The target is a MafI family immunity protein from Pseudomonadota.

Target sequence: MNVDYQEIEKNFSELIISLSKVFTSEEINEITEFIGYGEYGLALDTVIDIITEENKEISHDNLSIIVKLSNIMGLETGVIIDKIARHIC

Starting minibinder: MTNREFKKLILDLLKAAYEIGFDRKENHKDPIGRPFRPMTPEELKEFVKNFLKENGIDVDKEKLYEILEIMRGILEERAERYNELRKKQ

The predicted pose of the binder on its target:
């Protein structure tokens, strides 16, 4: 595995551990299933969808990891922040 | 269909496609572990239509074309990425 995929996997592992305190096991399984198939973009989209659709409250630490993942994957971080800003406690 | 339900459908299609690409009975000359080969547009269309039919999923023609475009892009990107990794060996 090259360095980019290792960094993505590491950050998702940390995010999943932290989100387990707020997300249900079924919601976590939705995310980890995408990760297991290497669909990291769809995995992060699913995290964002769960936060917004289920009205989750997430920590600043959660946000930090989400932002880091979006940067590693070359996604538009500002758009992601705008979507979940109201959910940060 | 919600965005999360649609993403799940895409994942299920990908899982089925990978099974075909790694263990095609008609193509046993390509043993499991070789690079995943993209389906032709005709093969992909038949694959998706058969999958939807067998799983009792009814979509209109516009949604079918959306699925086909997404699947084609993902499968082609994966084949390209696998070939890149093999060149580094």
């Amino acid at each position: 595995m090259n360095v980019d995929y290792q960094e993505i996997e590491k950050n998702f592992s940390e995010l999943i551990i932290s989100l387990s305190k707020v997300f249900t096991s079924e919601e976590i399984n939705e995310i980890t299933e995408f990760i297991g198939y290497g669909e990291y973009g769809l995995a992060l989209d699913t995290v964002i969808d769960i936060i917004t659709e289920e009205n989750k409250e997430i920590s600043h630490d959660n946000l930090s990891i989400i932002v880091k993942l979006s940067n590693i994957m070359g996604l538009e971080t500002g758009v992601i922040i705008d979507k979940i800003a109201r959910h940060i406690c | 269909m919600t965005n999360r339900e649609f993403k799940k459908l895409i994942l299920d299609l990908l899982k089925a496609a990978y099974e075909i690409g790694f263990d095609r009975k008609e193509n046993h000359k390509d043993p499991i572990g070789r690079p995943f080969r993209p389906m032709t547009p005709e093969e992909l269309k038949e694959f998706v239509k058969n999958f939807l039919k067998e799983n009792g999923i009814d979509v209109d023609k516009e949604k079918l074309y959306e699925i086909l475009e997404i699947m084609r892009g993902i499968l082609e990107e994966r084949a390209e990425r696998y070939n890149e990794l093999r060149k580094k060996q």

All structures and binding outcomes described here are computational predictions, and none was measured in an experiment.

## Variant 1: K8R+M39F

In the starting design, which served as the first template, K8 on helix 1 formed a salt bridge with target E33. The binder's M39 lay in a loop with no lasting hold on the target. The double mutant scored level with the template, and neither mutation was kept. R8 made the same salt bridge, and F39 stayed out of the interface, so either basic side chain seemed able to pair with E33.

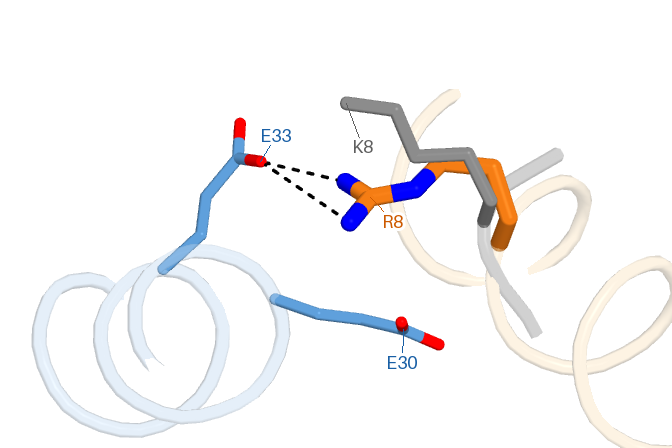
K8R beside target E30 and E33, with the old side chain in gray, the new one in orange and target residues in blue. These views use one predicted model apiece and draw its polar contacts as dashes; the text counts only contacts that most of the models share.

## Variant 2: L85I

Binder L85, late in helix 3, had no steady contact with the target. Replacing it with isoleucine left predicted binding essentially unchanged, and the template stayed. The binder shifted on the target, but I85 found no partner either, as might be expected for an exchange of isomers outside the contact surface.

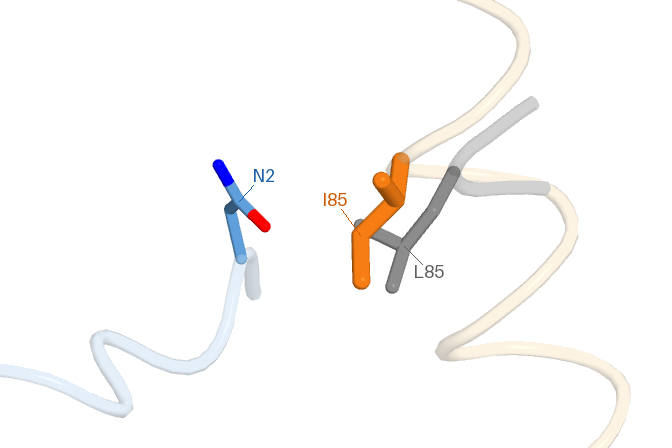
L85I, shown with target N2.

## Variant 3: R4N+L11T

Both mutations fell on helix 1. Binder R4 formed salt bridges with target E30, E53 and E54 and lay against D49 and I50, while binder L11 packed against target E33, F34 and Y37. The pair was predicted to weaken binding severely and was discarded. No reliable docked structure emerged. Asparagine is much shorter than arginine and uncharged, and threonine offers less nonpolar surface than leucine, so both positions may have lost their grip, in proportions this variant could not resolve.

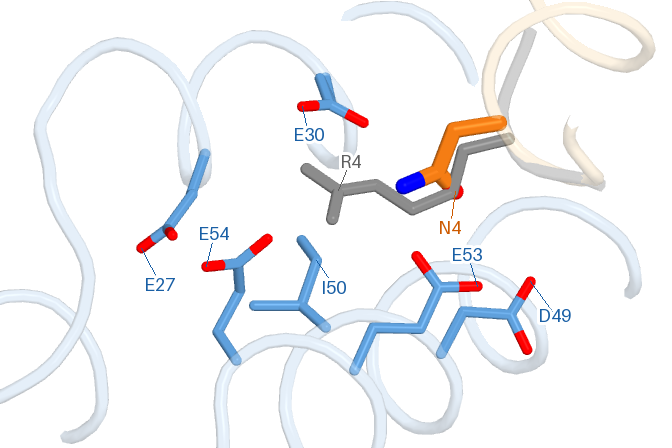
R4N laid onto the template's pose, with target E27, E30, D49, I50, E53 and E54.

## Variant 4: R4Q+L14F

Here glutamine replaced R4 among the target's acidic side chains, and phenylalanine replaced binder L14, which rested on E39 in a target loop. The variant scored far below the template and could not be placed on the target with confidence. Glutamine probably supplied neither arginine's salt bridges nor enough packing surface to make up for them. The ring at position 14 may also have fitted poorly, but its effect was not isolated.

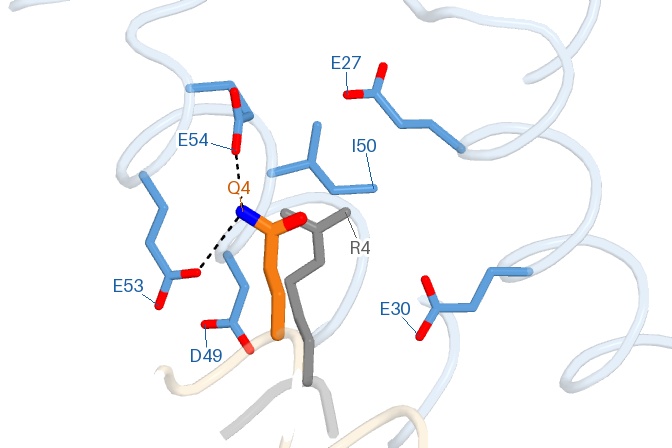
R4Q, shown with target E27, E30, D49, I50, E53 and E54.

## Variant 5: R81Y

Binder R81, on helix 3, hydrogen-bonded to target Y5 and packed against it. With tyrosine there, predicted binding was about the same, and the mutation was not carried forward. The pose moved, and Y81 kept the packing on Y5 without the hydrogen bond, which suggested that the bond contributed little.

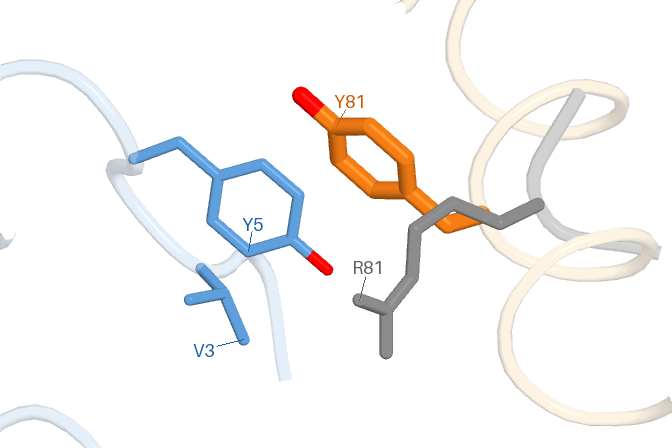
R81Y, shown with target V3 and Y5.

## Variant 6: R81E

This mutation reversed the charge of the same binder residue, next to target Y5. It scored on a par with the template, which remained in place. E81 hydrogen-bonded to Y5. Elsewhere, binder L14 moved from target E39 to Y37, binder I74 came to rest on E39, and binder E77 ended up near E39, like charge against like. These changes may have offset one another, but position 81 did not appear to need a positive charge.

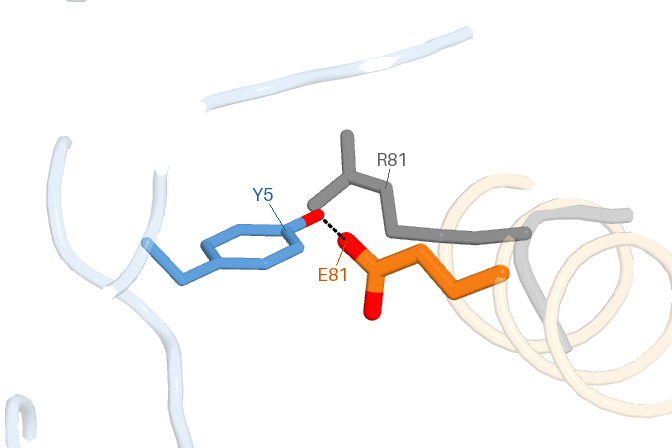
R81E, shown with target Y5.

## Variant 7: R4D

Aspartate alone replaced binder R4, the salt-bridge partner of target E30, E53 and E54. The predicted loss of binding was large, and the variant was dropped. The modelled complex was too uncertain to read contacts from, but a short, negative side chain would be repelled by this acidic patch and would cover little of target I50. As a single mutation, it showed that position 4 alone could undo the predicted interface.

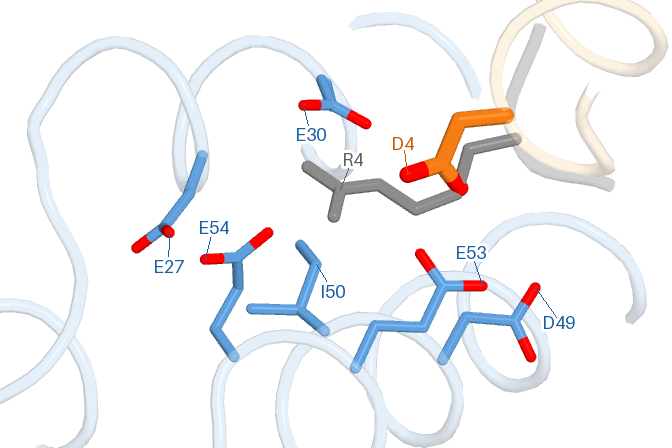
R4D laid onto the template's pose, with target E27, E30, D49, I50, E53 and E54.

## Variant 8: L14Q

Binder L14, which packed on target E39, became a polar residue of similar size. This was predicted to weaken binding, so leucine stayed. Q14 still touched E39 and even added a hydrogen bond to it, while the pose shifted. The new bond evidently did not pay for the change, perhaps because a partly buried amide is costly to strip of water and suits the nearby target Y37 less well than leucine.

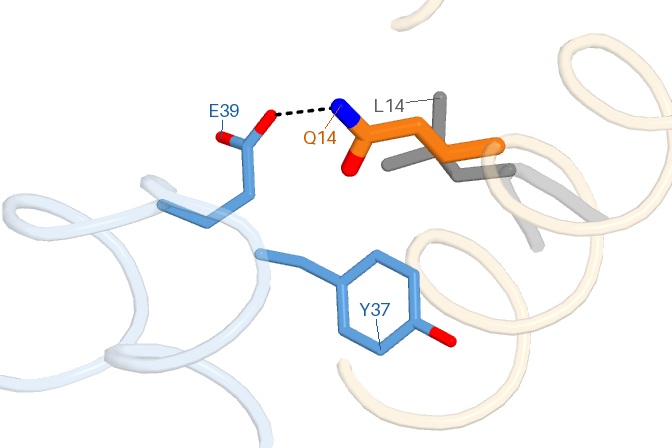
L14Q, shown with target Y37 and E39.

## Variant 9: L14F+R78P

Both original residues touched target E39, binder L14 by packing and binder R78, on helix 3, through a salt bridge. R78 also hydrogen-bonded to the backbone of target Y37. The variant scored below the template and was set aside, with no trustworthy pose to inspect. Proline may have distorted helix 3, or phenylalanine may have been too bulky at position 14. The result therefore did not show that the contacts of R78 were themselves needed.

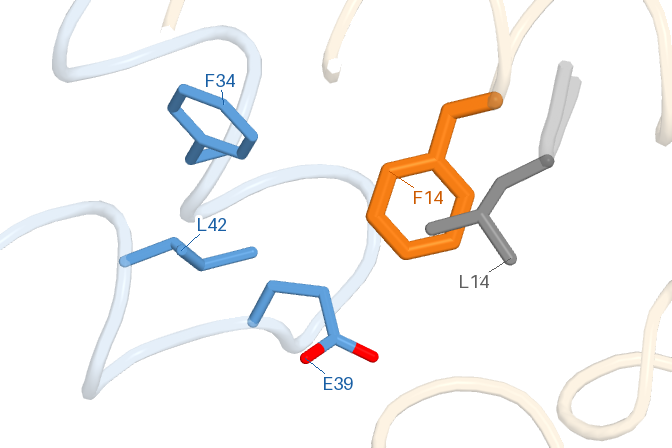
L14F, shown with target F34, E39 and L42.

## Variant 10: L85K

Lysine replaced binder L85, which lay outside the contact surface. Predicted binding held steady, and the template was retained. K85 formed no stable contact, suggesting that extra positive charge does little against this acidic target unless it reaches a partner.

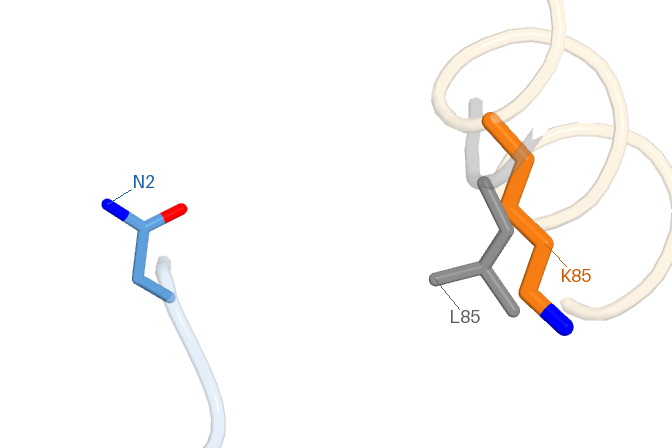
L85K, shown with target N2.

## Variant 11: L11F+Y18V

On helix 1, binder L11 lay against target E33, F34 and Y37, and binder Y18 also packed on Y37. Enlarging the first and shrinking the second was predicted to weaken binding sharply, and neither mutation was kept. The variant had no well-defined pose. Phenylalanine may have crowded a site that fitted leucine, and valine may have been too short to reach Y37. Either would disturb the packing around the target's aromatic rings.

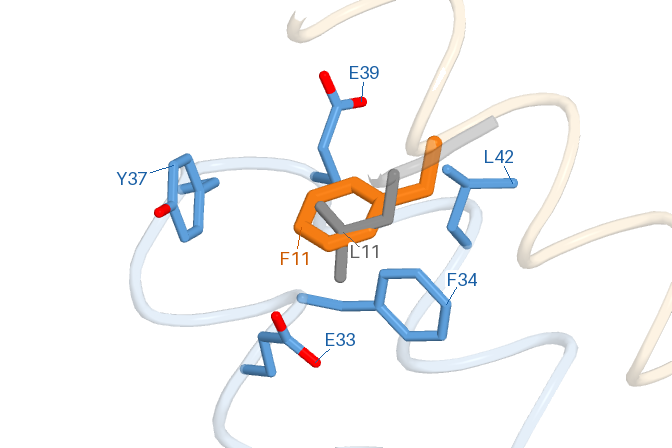
L11F, shown with target E33, F34, Y37, E39 and L42.

## Variant 12: K7F+R81M

Binder K7 did double duty on helix 1, packing against target F34 and L42 while forming a salt bridge with D49. Binder R81 contacted target Y5. This variant fell below the template in predicted binding and was not adopted, and its placement on the target was uncertain. Since position 81 had tolerated very different residues, K7F was the likelier cause, though it was not tested alone. A phenyl ring can pack, but it cannot pair with a carboxylate as lysine does.

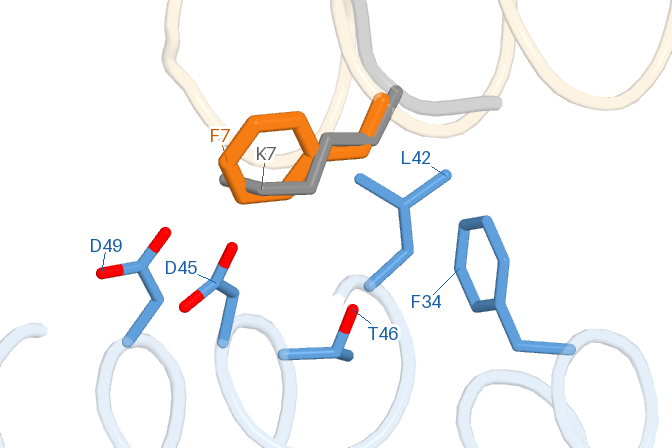
K7F, shown with target F34, L42, D45, T46 and D49.

## Variant 13: R4Y+R78F

Aromatic residues replaced two binder arginines. R4 had bridged to target E30, E53 and E54 and packed on D49 and I50, and R78 had engaged target E39 and the backbone of Y37. The variant scored far above the template and became the new template, carrying both mutations forward.

The binder settled into a shifted pose. Y4 packed against target E27, E30, T46 and I50, hydrogen-bonded to E30, and made a backbone hydrogen bond with E53. Binder T2 and N3 also gained hydrogen bonds to E53, and N3 leaned on target D49. Meanwhile F78 had no steady target contact, binder K8 lost its salt bridge to target E33, and binder L14 left target E39.

Position 4 thus did not require a positive charge. What arginine and tyrosine share, and asparagine, glutamine and aspartate lack, is a large, flat group on a far-reaching side chain, able to cover the surface around target I50 while offering a hydrogen bond. The new contacts pointed toward Y4, but R78F may have helped the binder move, so the gain belonged to the pair.

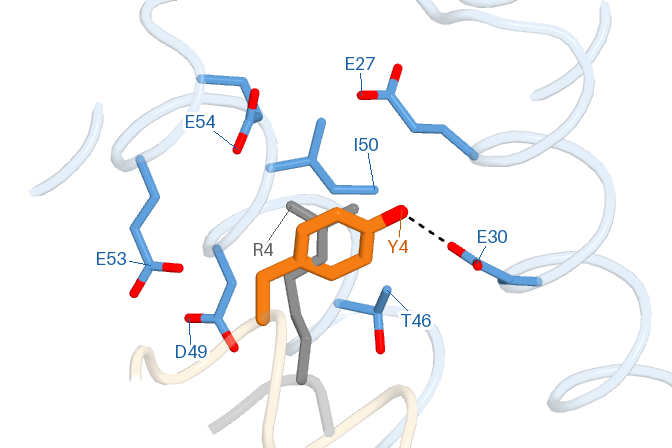
R4Y, shown with target E27, E30, T46, D49, I50, E53 and E54.

## Variant 14: E77R

Binder E77, on helix 3, made no steady target contact in the new template. Changing it to arginine was predicted to strengthen binding, and this variant took over as the template. R77 packed against target E39 and formed a salt bridge with it, supplying the positive partner that E39 had lost with R78. Binder L14 gained packing on target F34 and Y37, and binder I70 on target L42, while binder L11 let go of Y37. The charge pairing probably helped directly and may also have seated the neighboring nonpolar side chains better.

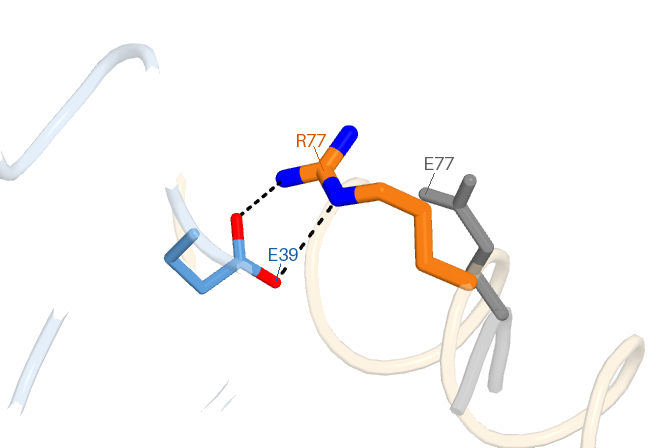
E77R, shown with target E39.

## Variant 15: R72H+K88A

Neither R72 nor K88, both on the binder's helix 3, had a persistent target contact. The double mutant scored below the template and was not kept. H72 and A88 stayed off the target too, yet binder L14 lost target F34 and Y37, binder I70 lost target L42, and binder L11 returned to Y37. Direct contacts at the mutated sites did not explain this. Reduced positive charge or a subtle change in the binder's own structure might have been responsible.

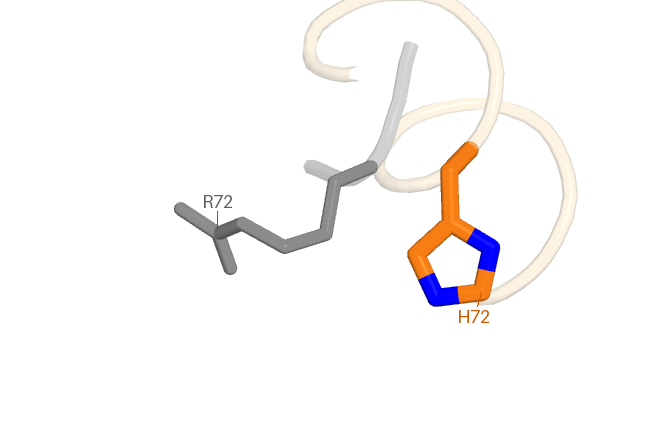
R72H, with no target residue close enough to be drawn.

## Variant 16: E69D+I74L

These were conservative mutations on helix 3. Binder E69 was not in steady contact with the target, whereas binder I74 packed against target E39 and L42. Together they were predicted to weaken binding greatly, and the template stood. D69 remained outside the interface, and L74 kept the same partners as isoleucine. However, binder I10 and L14 came away from target F34, and binder I70 from target L42. New packing of binder L11 on target Y37 and binder K15 on target E33 apparently did not compensate.

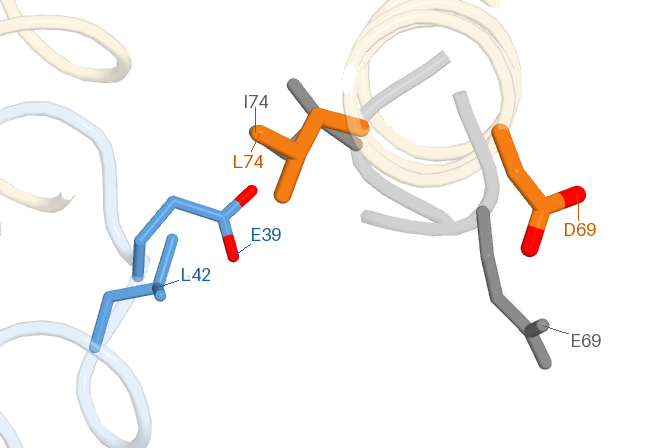
I74L and E69D, shown with target E39 and L42.

## Variant 17: I74L

This time the mutation of binder I74, against target E39 and L42, was made alone. It too scored far below the template, so isoleucine was retained. L74 again touched E39 and L42, and the same surrounding contacts were lost and gained, showing that E69D was not needed for the drop. Leucine branches one carbon farther from the backbone than isoleucine, and that difference in shape probably nudged the neighboring side chains off target F34 and L42.

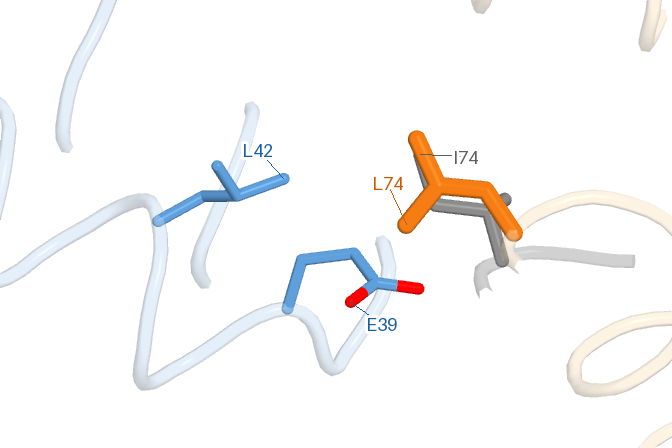
I74L, shown with target E39 and L42.

## Variant 18: D60S+K87A

Binder D60 sat in a loop and binder K87 near the end of helix 3, neither engaging the target. Predicted binding was little changed, and the mutations were not taken up. S60 and A87 gained no contacts, consistent with both sites lying clear of the interface.

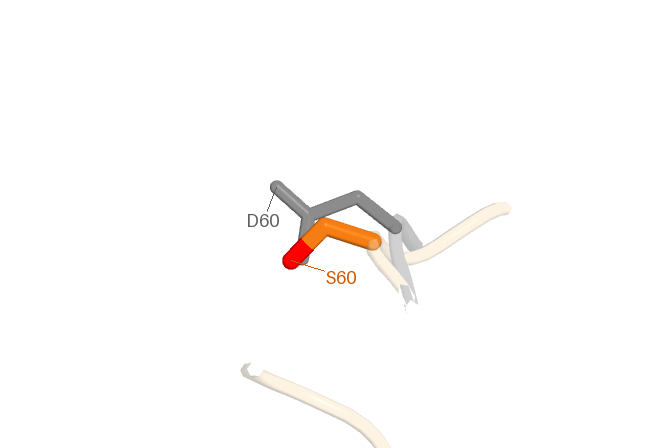
D60S, with no target residue close enough to be drawn.

## Variant 19: I32K+E84A

Binder I32, in a loop, and E84, on helix 3, also lacked stable target contacts. The variant scored about even with the template, which stayed as it was. Neither K32 nor A84 engaged the target, so making the binder more positive at these remote sites brought no evident benefit.

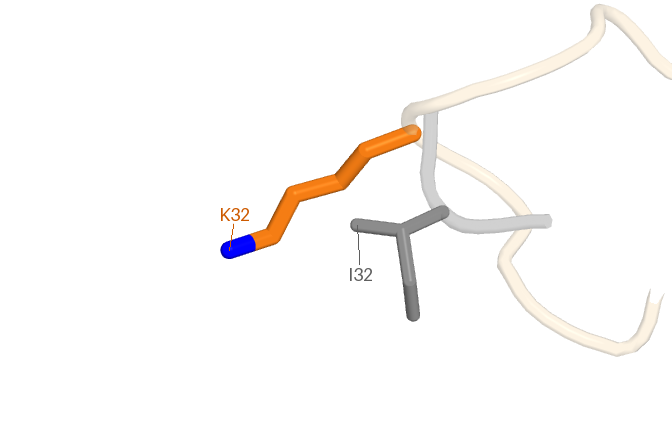
I32K, with no target residue close enough to be drawn.

## The best design and what the target favors

The best design was variant 14, which carried R4Y+E77R+R78F. It scored far above the starting design and had a confidently modelled interface.

Final sequence: MTNYEFKKLILDLLKAAYEIGFDRKENHKDPIGRPFRPMTPEELKEFVKNFLKENGIDVDKEKLYEILEIMRGILERFAERYNELRKKQ

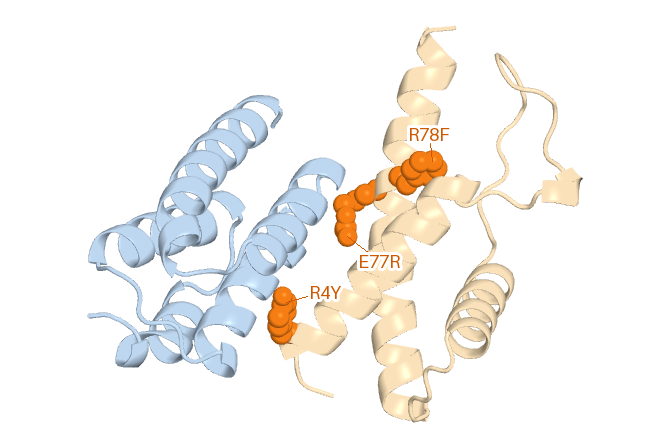
The final complex, with the target in pale blue, the binder in pale orange and the side chains that differ from the start as orange spheres.

The predictions favor a binder that covers the target's F34, Y37 and L42 with well-fitted nonpolar side chains and pairs with the carboxylates around them. Helix 1 carried most of this interface. At binder position 4, the best design had tyrosine, introduced together with F78, packing on target T46 and I50 and hydrogen-bonding to E30, while binder N3 held target E53. Binder I10, L11 and L14 gathered on target F34, and L14 and Y18 on target Y37. From helix 3, I70 and I74 covered target L42. Positive charge is favored where it meets a specific partner: binder K7 with target D49, K15 with E33, and R77 with E39.

The predictions argue against aspartate at binder position 4, glutamine at 14 and leucine at 74, each of which scored worse on its own. Asparagine or glutamine at 4, phenylalanine at 7, 11 or 14, threonine at 11, valine at 18 and proline at 78 are also suspect, although they were tested only in pairs. Positions 32, 39, 60, 81, 84, 85 and 87 tolerated the mutations tried, but R72H+K88A showed that residues without target contacts cannot always be changed freely.